Changing a minibinder against the thioesterase THEM4

The target is the acyl-coenzyme A thioesterase THEM4 from Chloroflexota.

Target sequence: MVAVPRVTLNTDLNEGLCFGCGQNNPIGLKLVFTRDGDSVRTEYTPDKAYQGWPGLLHGGILGCLLDEAMSNVAYNTGNTCLTASIEIRLRQPVRVEETLVVTARVTRHRKKLIETEGKVCLKDGTVIAEATAKQFIAENQAGKPDRVRETRRHV

Starting minibinder: MKRFTRREIRKYIFMRFAKEFDRYGNRHVVISFEFHDSDPSDPDSDIVVTAKIRYPGGREIVYEFVFRR

Predicted starting complex, target first:
């Protein structure tokens, strides 16, 4: 039996402080995703504080938006996942205070692997950035902590 | 020392390369990451991340990060 790497979750300290979706993080993105089948969607309007070049949204934030959306949709499959790879393509700049539509969907669901894609678009459909990810599905083992079903502390 | 989760590592990497995003105005920069446990049989081993950045014009740089305890 091939052992799946342990996923460590900060469940005891997630007091809503996740940068992406945490509602109590004062500098967080506060994303709330709605689910539609194998897809998720949120809207995000970046504050001026998140600019890089004057007036333009910092590209690192685009990466965070995509990563959060793809992680969210993978989590909605009911599986604990370990991200194996992410590819992000930044297509064009976007201004702060511009409302963005962030979506992600599962593109492939195999026994041990979930593939996802994500997009950041303007409301008119203009693509700002896009990404893909591959995530290994962790297997449950007997005796694991109930909130982290795949915890492995040894070998 | 506190261990990093892969999620924390991903956020760190995105912010670490923020300058590269800003330098090119987000024009067609492709960033990919691959995560490896340094010991696949020990989930508490160091995590190695290979980050590849492809810039407009085709230049490519590979970085390696080691996240240690």
């Amino acid at each position: 039996m091939v052992a799946v790497p342990r996923v460590t979750l900060n469940t005891d300290l997630n007091e809503g402080l996740c940068f992406g979706c945490g509602q109590n993080n004062p500098i967080g993105l506060k994303l709330v995703f709605t689910r539609d089948g194998d897809s998720v969607r949120t809207e995000y309007t970046p504050d001026k504080a998140y600019q890089g070049w004057p007036g333009l949204l910092h590209g690192g934030i685009l990466g965070c938006l995509l990563d959060e959306a793809m992680s969210n949709v993978a989590y909605n499959t009911g599986n604990t996942c370990l991200t194996a790879s992410i590819e992000i393509r930044l297509r064009q700049p976007v201004r702060v205070e511009e409302t963005l539509v962030v979506t992600a969907r599962v593109t492939r669901h195999r026994k041990k692997l979930i593939e996802t894609e994500g997009k950041v678009c303007l409301k008119d459909g203009t693509v700002i950035a896009e990404a893909t990810a591959k995530q290994f599905i962790a297997e449950n083992q007997a005796g694991k902590p109930d909130r982290v079903r795949e915890t492995r502390r040894h070998v | 020392m506190k261990r990093f989760t892969r999620r924390e590592i991903r956020k760190y990497i995105f912010m670490r390369f923020a300058k590269e995003f800003d330098r090119y105005g987000n024009r067609h920069v492709v960033i990919s990451f691959e995560f490896h446990d340094s010991d696949p049989s020990d989930p508490d081993s160091d995590i190695v991340v290979t980050a590849k950045i492809r810039y407009p014009g085709g230049r490519e740089i590979v970085y390696e990060f080691v996240f240690r305890r």

Every structure and every effect on binding described here comes from computer prediction rather than measurement.

The first variant, F33L, is predicted to bind more weakly than the starting design, which serves as the baseline. F33 lies in the binder's first strand and forms a backbone hydrogen bond with target I86. Leucine could make the same bond, yet the model cannot place the variant reliably, so that contact alone does not explain the loss.

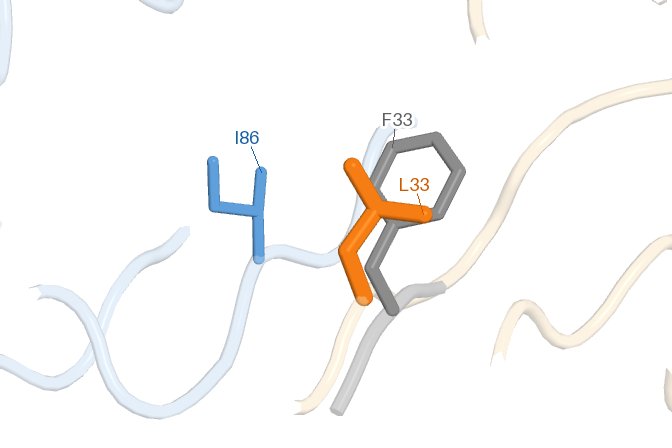
F33L is overlaid on the baseline pose near target I86, with the old side chain in gray, the new one in orange and target residues in blue. Only one of the repeated predictions is pictured each time, with dashes for its possible hydrogen bonds; the description keeps to bonds found in a majority of the models.

F35A also gives a poorer predicted binder. Farther along the same strand, F35 rests against target T83 and pairs its backbone with target A84. With alanine, no dependable pose emerges. A methyl group may be too little to replace the ring's contact with T83.

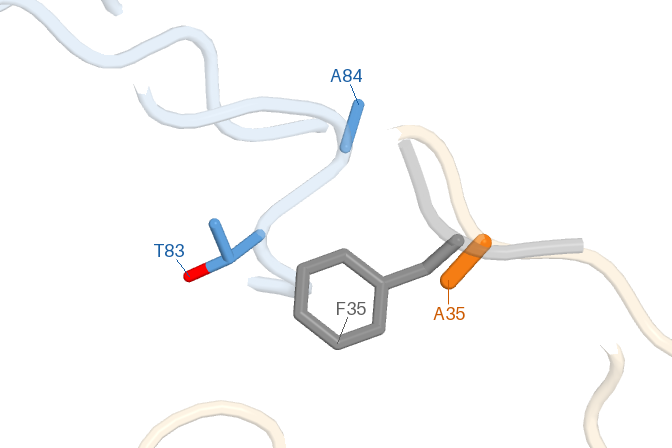
F35A is overlaid on the baseline pose beside target T83 and A84.

With V29M+P43Y, predicted binding is weaker. Binder V29 opens the first strand and hydrogen-bonds to the backbone of target L90, while P43 sits in a loop with no lasting target contact. The variant's placement is uncertain. Valine favors strands and proline stiffens loops, so either mutation could unsettle the binder.

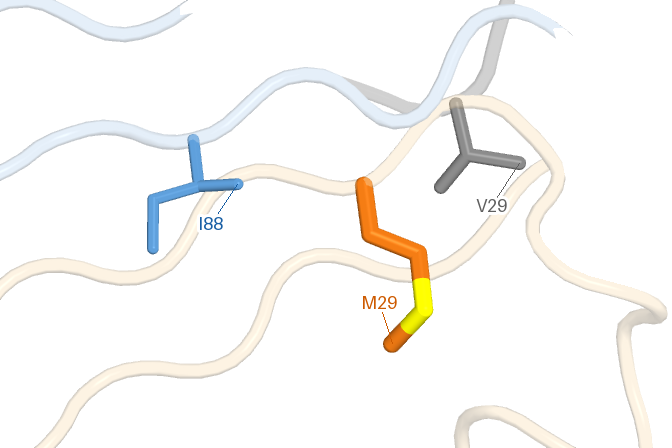
V29M is shown with target I88.

K11S+H28Y is predicted to impair binding. K11, in the binder's first helix, lies against target C64 and forms salt bridges with target D67 and E68. Loop residue H28 makes a backbone hydrogen bond with target L90. Serine has neither the reach nor the charge of lysine, but with two mutations and no reliable pose, the cause stays open.

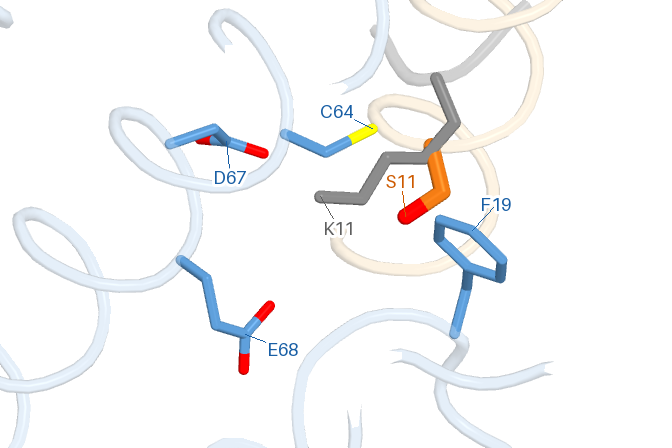
K11S is shown with target F19, C64, D67 and E68.

D22N+V30A leaves predicted binding about the same. In the first helix, D22 hydrogen-bonds to target W53 and H58 and leans on W53, whereas N22 keeps only the packing. In the strand, V30 touches target E87 and R89, and A30 reaches only R89. As the pose shifts, binder F14 gains target I86, while binder F21 loses target G60 and binder N26 loses target L90 and Q92. The lost contacts appear dispensable or compensated, and the baseline is unchanged.

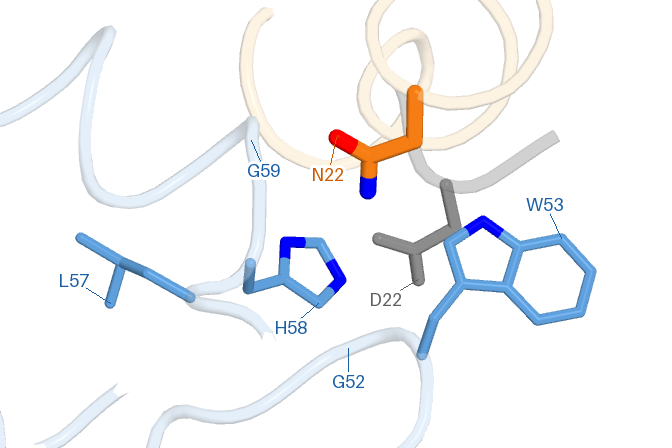
D22N is shown with target G52, W53, L57, H58 and G59.

F65Q is predicted to bind more tightly. Position 65 is in the binder's third strand, and neither residue there makes steady contact with the target. The pose nevertheless moves: binder F14 gains target I86, while binder A18, F21 and N26 lose target H58, G60 and L90, respectively. The benefit is presumably indirect, and these contacts do not account for it. F65Q is carried forward in the new baseline.

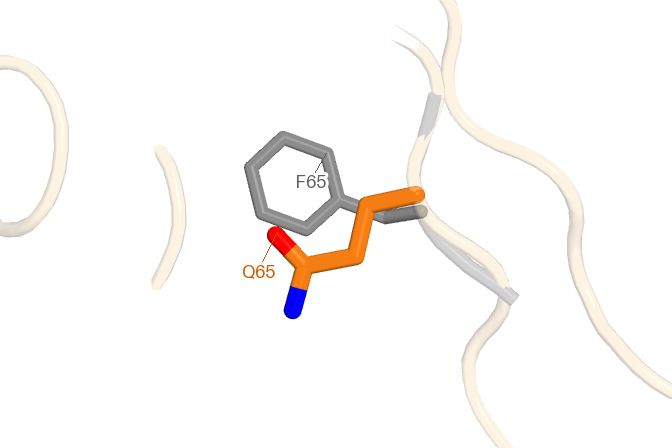
F65Q is shown with no target residue near enough to draw.

F21E+R27Q is expected to be a much weaker binder. F21, in the first helix, covers target G59, I88 and L90, while loop residue R27 has no steady partner on the target. The model finds no convincing pose. Glutamate would bring a charge onto a nonpolar patch, a likely penalty, although this pair does not isolate it.

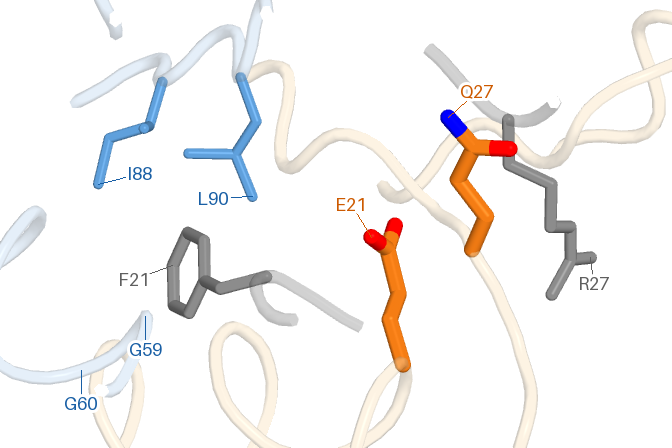
F21E+R27Q is overlaid on the baseline pose with target G59, G60, I88 and L90.

Predicted binding is weaker with F14L+F33H. Binder F14 bridges two parts of the target, touching G63, C64 and D67 on a helix and I86 and I88 on a strand. Binder F33 pairs with the I86 backbone. Leucine may fill the space less fully than the ring, and histidine adds polarity near a hydrophobic residue. The resulting pose is too uncertain to tell which matters.

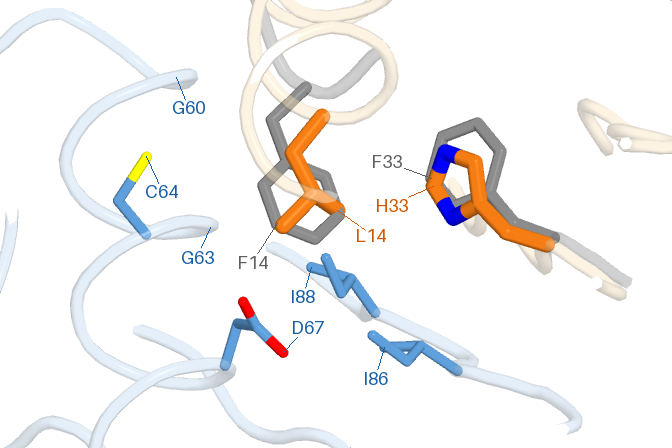
F14L+F33H is shown with target G60, G63, C64, D67, I86 and I88.

F33L+F35T is predicted to improve binding greatly. Binder L33 keeps the backbone bond to target I86 and now packs against that residue, as F35 did before. Binder T35 keeps the backbone bond to target A84 and adds a hydrogen bond to the backbone of target T83. The pose shifts so that binder K11, F14 and M15 gain target F19, G60 and I61, respectively. K11 gives up its salt bridges, and binder F21 leaves target G59.

F33L alone was unfavorable in the starting design, so its effect may depend on T35 or Q65, or T35 may supply the gain. Unlike the alanine tried earlier, threonine favors strands and offers a hydroxyl group, which plausibly suits this position. Both mutations join the baseline.

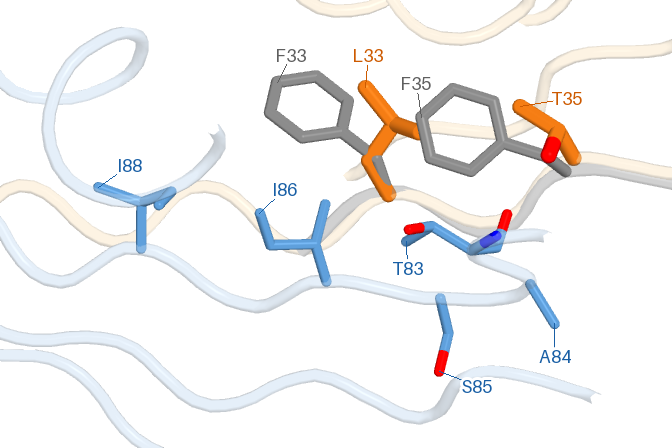
F33L+F35T is shown with target T83, A84, S85, I86 and I88.

F21E+H28P is a far poorer predicted binder. In the current baseline, binder F21 lies against target L90, Q92 and P93, and binder H28 only grazes target L90 and R91. The variant has no trustworthy pose. Glutamate removes a broad nonpolar surface, and proline constrains the loop leading into the pairing strand, so either could be responsible.

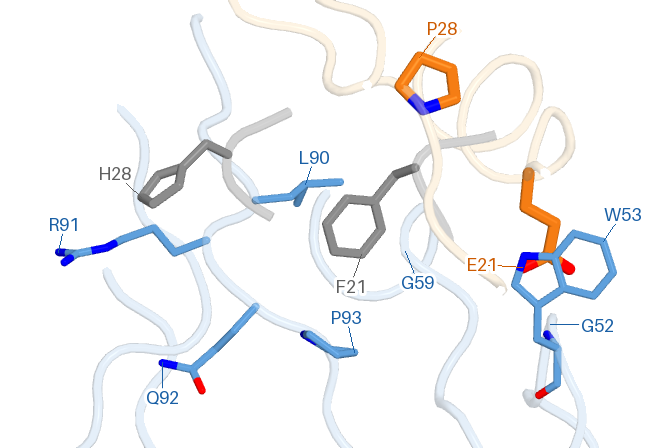
F21E+H28P is overlaid on the baseline pose with target W53, G59, L90, R91, Q92 and P93.

R10K+K11E is predicted to bind much more weakly. In the first helix, R10 lies against target D67 and T83 and forms a salt bridge with D67, while K11 touches target F19 and C64. The model cannot settle on a placement. Lysine keeps the charge at position 10 but lacks arginine's flat hydrogen-bonding tip, and glutamate at 11 would sit near the target's acidic D67 and E68. Both may contribute.

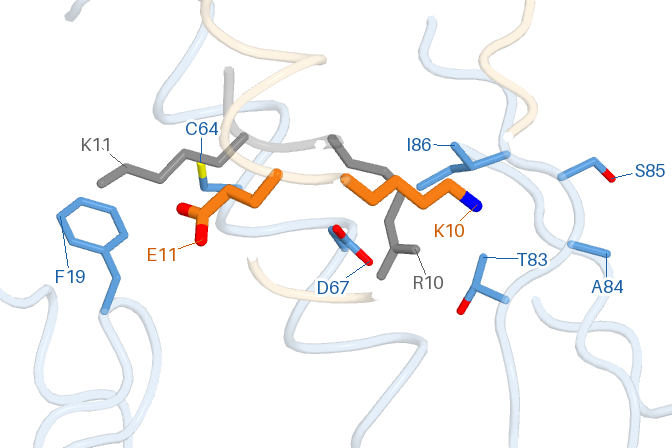
R10K+K11E is overlaid on the baseline pose with target F19, C64, D67, T83 and I86.

With F17V, predicted binding is much weaker. Neither residue at this position in the first helix has a steady target contact, but the pose changes. Binder K19 loses target H58, and binder F21 loses target Q92 and P93. Binder K11 regains a salt bridge to target E68, and binder D22 gains hydrogen bonds to target W53 and G59, without rescuing the variant. Valine is smaller and less suited to helices, so F17 may help hold the helix in position.

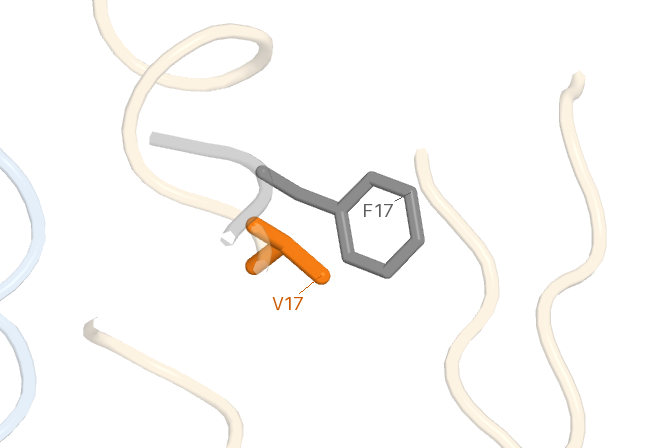
F17V is shown with no target residue within drawing range.

I31N+L33Y is predicted to impair binding severely. Binder I31 pairs its backbone with target I88, and binder L33 both pairs with and packs against target I86. No reliable pose remains. Asparagine is polar and a poor strand former, while tyrosine restores a bulky ring where leucine fitted. Either might disturb the strand pairing.

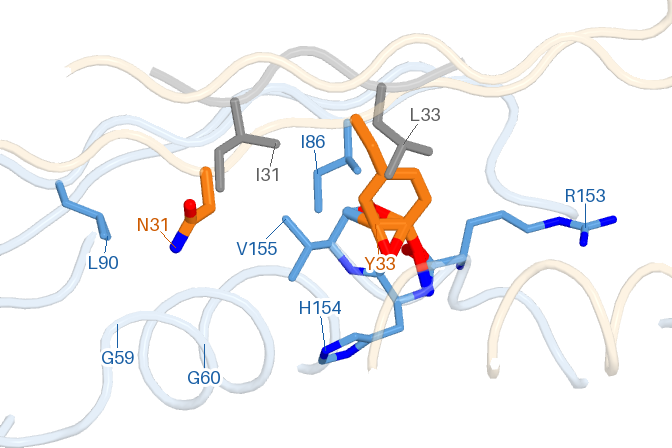
I31N+L33Y is shown with target G59, G60, I86, L90 and R153 to V155.

F14H+D22V is expected to be a far weaker binder. Binder F14 now spans target G60, G63, C64, D67, I86 and I88, whereas binder D22 has no steady target contact in this baseline. The variant's position is uncertain. A smaller, polar ring in that largely nonpolar site is the more obvious suspect, though valine could also weaken the helix.

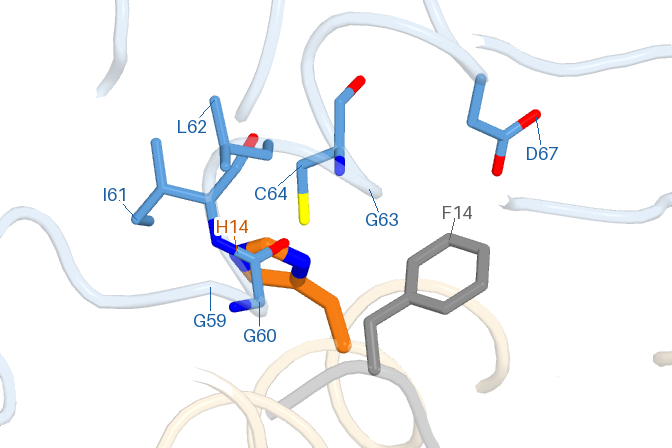
F14H is overlaid on the baseline pose with target G59 to C64 and D67.

K11V+V29N gives much weaker predicted binding. Binder V11 still touches target C64 but no longer reaches target F19. Binder N29 keeps the backbone bond to target L90 and loses valine's packing against it. The pose shifts, with binder A18 taking the place of K19 on target H58 and binder F21 moving from target Q92 and P93 to G59 and G60. Both mutated positions lose nonpolar contact, which suggests that an intact backbone pairing is not enough.

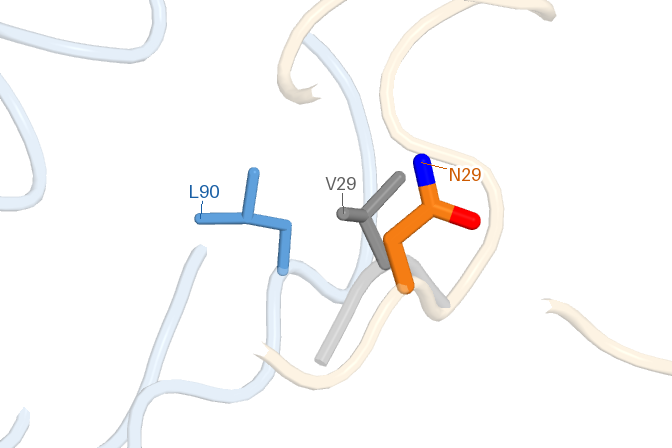
V29N is shown with target L90.

F21E alone is predicted to bind far more weakly. The binder's ring had covered target L90, Q92 and P93, and with glutamate the model finds no dependable pose. All the variants containing F21E fare badly, and this one shows that it needs no second mutation to do so. The patch appears to prefer a large hydrophobic side chain to a charge.

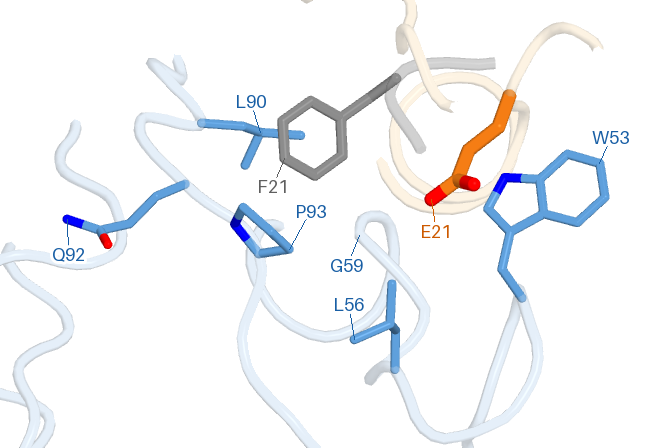
F21E is overlaid on the baseline pose with target W53, L56, G59, L90, Q92 and P93.

H28P alone also makes a much poorer predicted binder, again without a reliable pose. Binder H28 only brushes target L90 and R91, so lost side-chain contact seems an insufficient explanation. Proline has no backbone NH and permits few conformations, which may misalign the start of the strand. Each half of F21E+H28P is therefore unfavorable by itself.

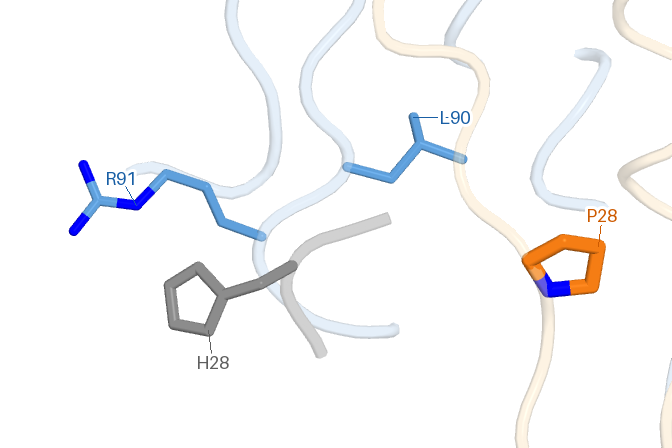
H28P is overlaid on the baseline pose beside target L90 and R91.

H28L+R54T is predicted to improve binding. Binder L28 packs against target R89 and R91, probably along the nonpolar stems of those arginines. In the binder's second strand, R54 had placed a positive charge near target R89, and T54 removes it without making a steady contact of its own. Binder D22 also gains hydrogen bonds to target W53 and packing against target L56. Better packing and less repulsion are both plausible, but neither mutation is tested alone. The pair enters the baseline.

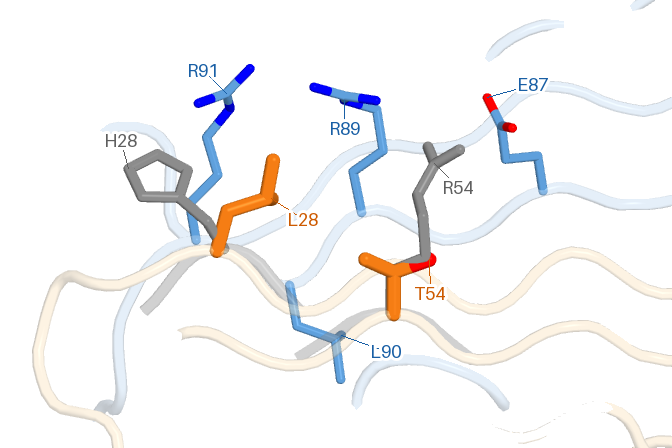
H28L+R54T is shown with target E87, R89, L90 and R91.

R7K is predicted to bind much more weakly. R7, early in the binder's first helix, lies against target C18 and forms a salt bridge with target E68. Lysine preserves the charge, yet the variant cannot be placed reliably. Arginine's longer reach and broad guanidinium group probably matter here.

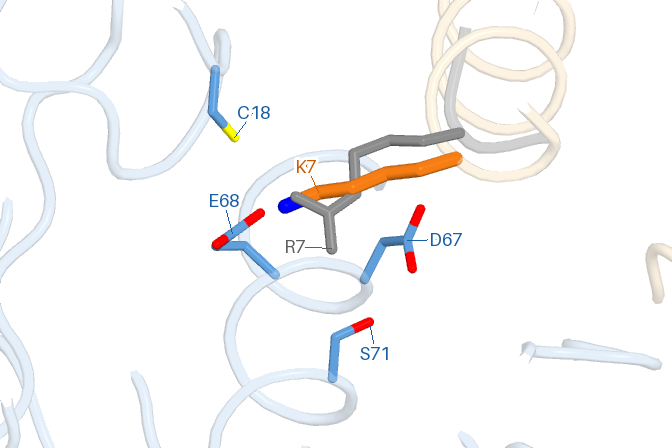
R7K is shown with target C18, D67, E68 and S71.

The best design overall carries H28L+F33L+F35T+R54T+F65Q. It is expected to be a far stronger binder than the starting design, and its interface is modelled with confidence.

Final sequence: MKRFTRREIRKYIFMRFAKEFDRYGNRLVVISLETHDSDPSDPDSDIVVTAKITYPGGREIVYEQVFRR

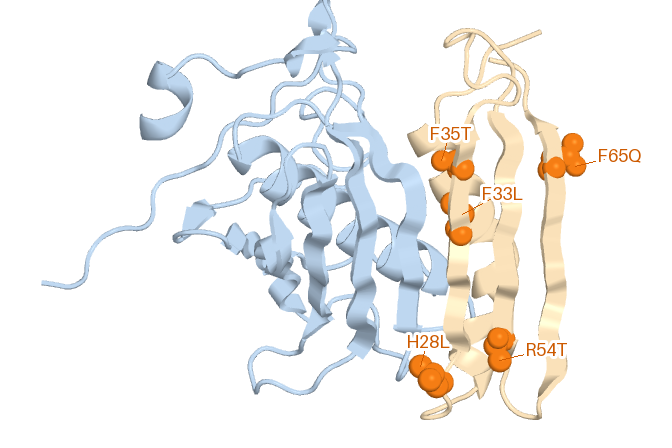
The final complex is shown with the target in pale blue, the binder in pale orange and the side chains that differ from the start as orange spheres.

For this target, the predictions favor a binder that pairs a strand with the target's A84 to L90 segment and lays a helix beside it. The pairing runs through binder positions 29, 31, 33 and 35. The favored side chains are hydrophobic at the first three, with valine against target L90, isoleucine at 31 and leucine against target I86, followed by threonine hydrogen-bonding to target T83. Leucine at 33 is supported only in combination with that threonine.

On the binder's helix, the predictions favor arginines at 7 and 10 facing target E68 and D67, and lysine at 11 reaching target F19 and C64. Phenylalanine is favored at 14, between the target's helix and strand, and at 21, against target L90 to P93. Near target R89 and R91, they favor leucine at binder position 28 together with an uncharged residue at 54. Binder F17 and Q65 are also worth keeping, although neither steadily touches the target.

The clearest things to avoid are lysine at binder position 7, valine at 17, glutamate at 21 and proline at 28, each predicted to weaken binding sharply by itself. Alanine at 35 is also disfavored. Polar residues at 14, 29, 31 or 33 and an acid at 11 look unfavorable too, though that evidence comes only from paired mutations.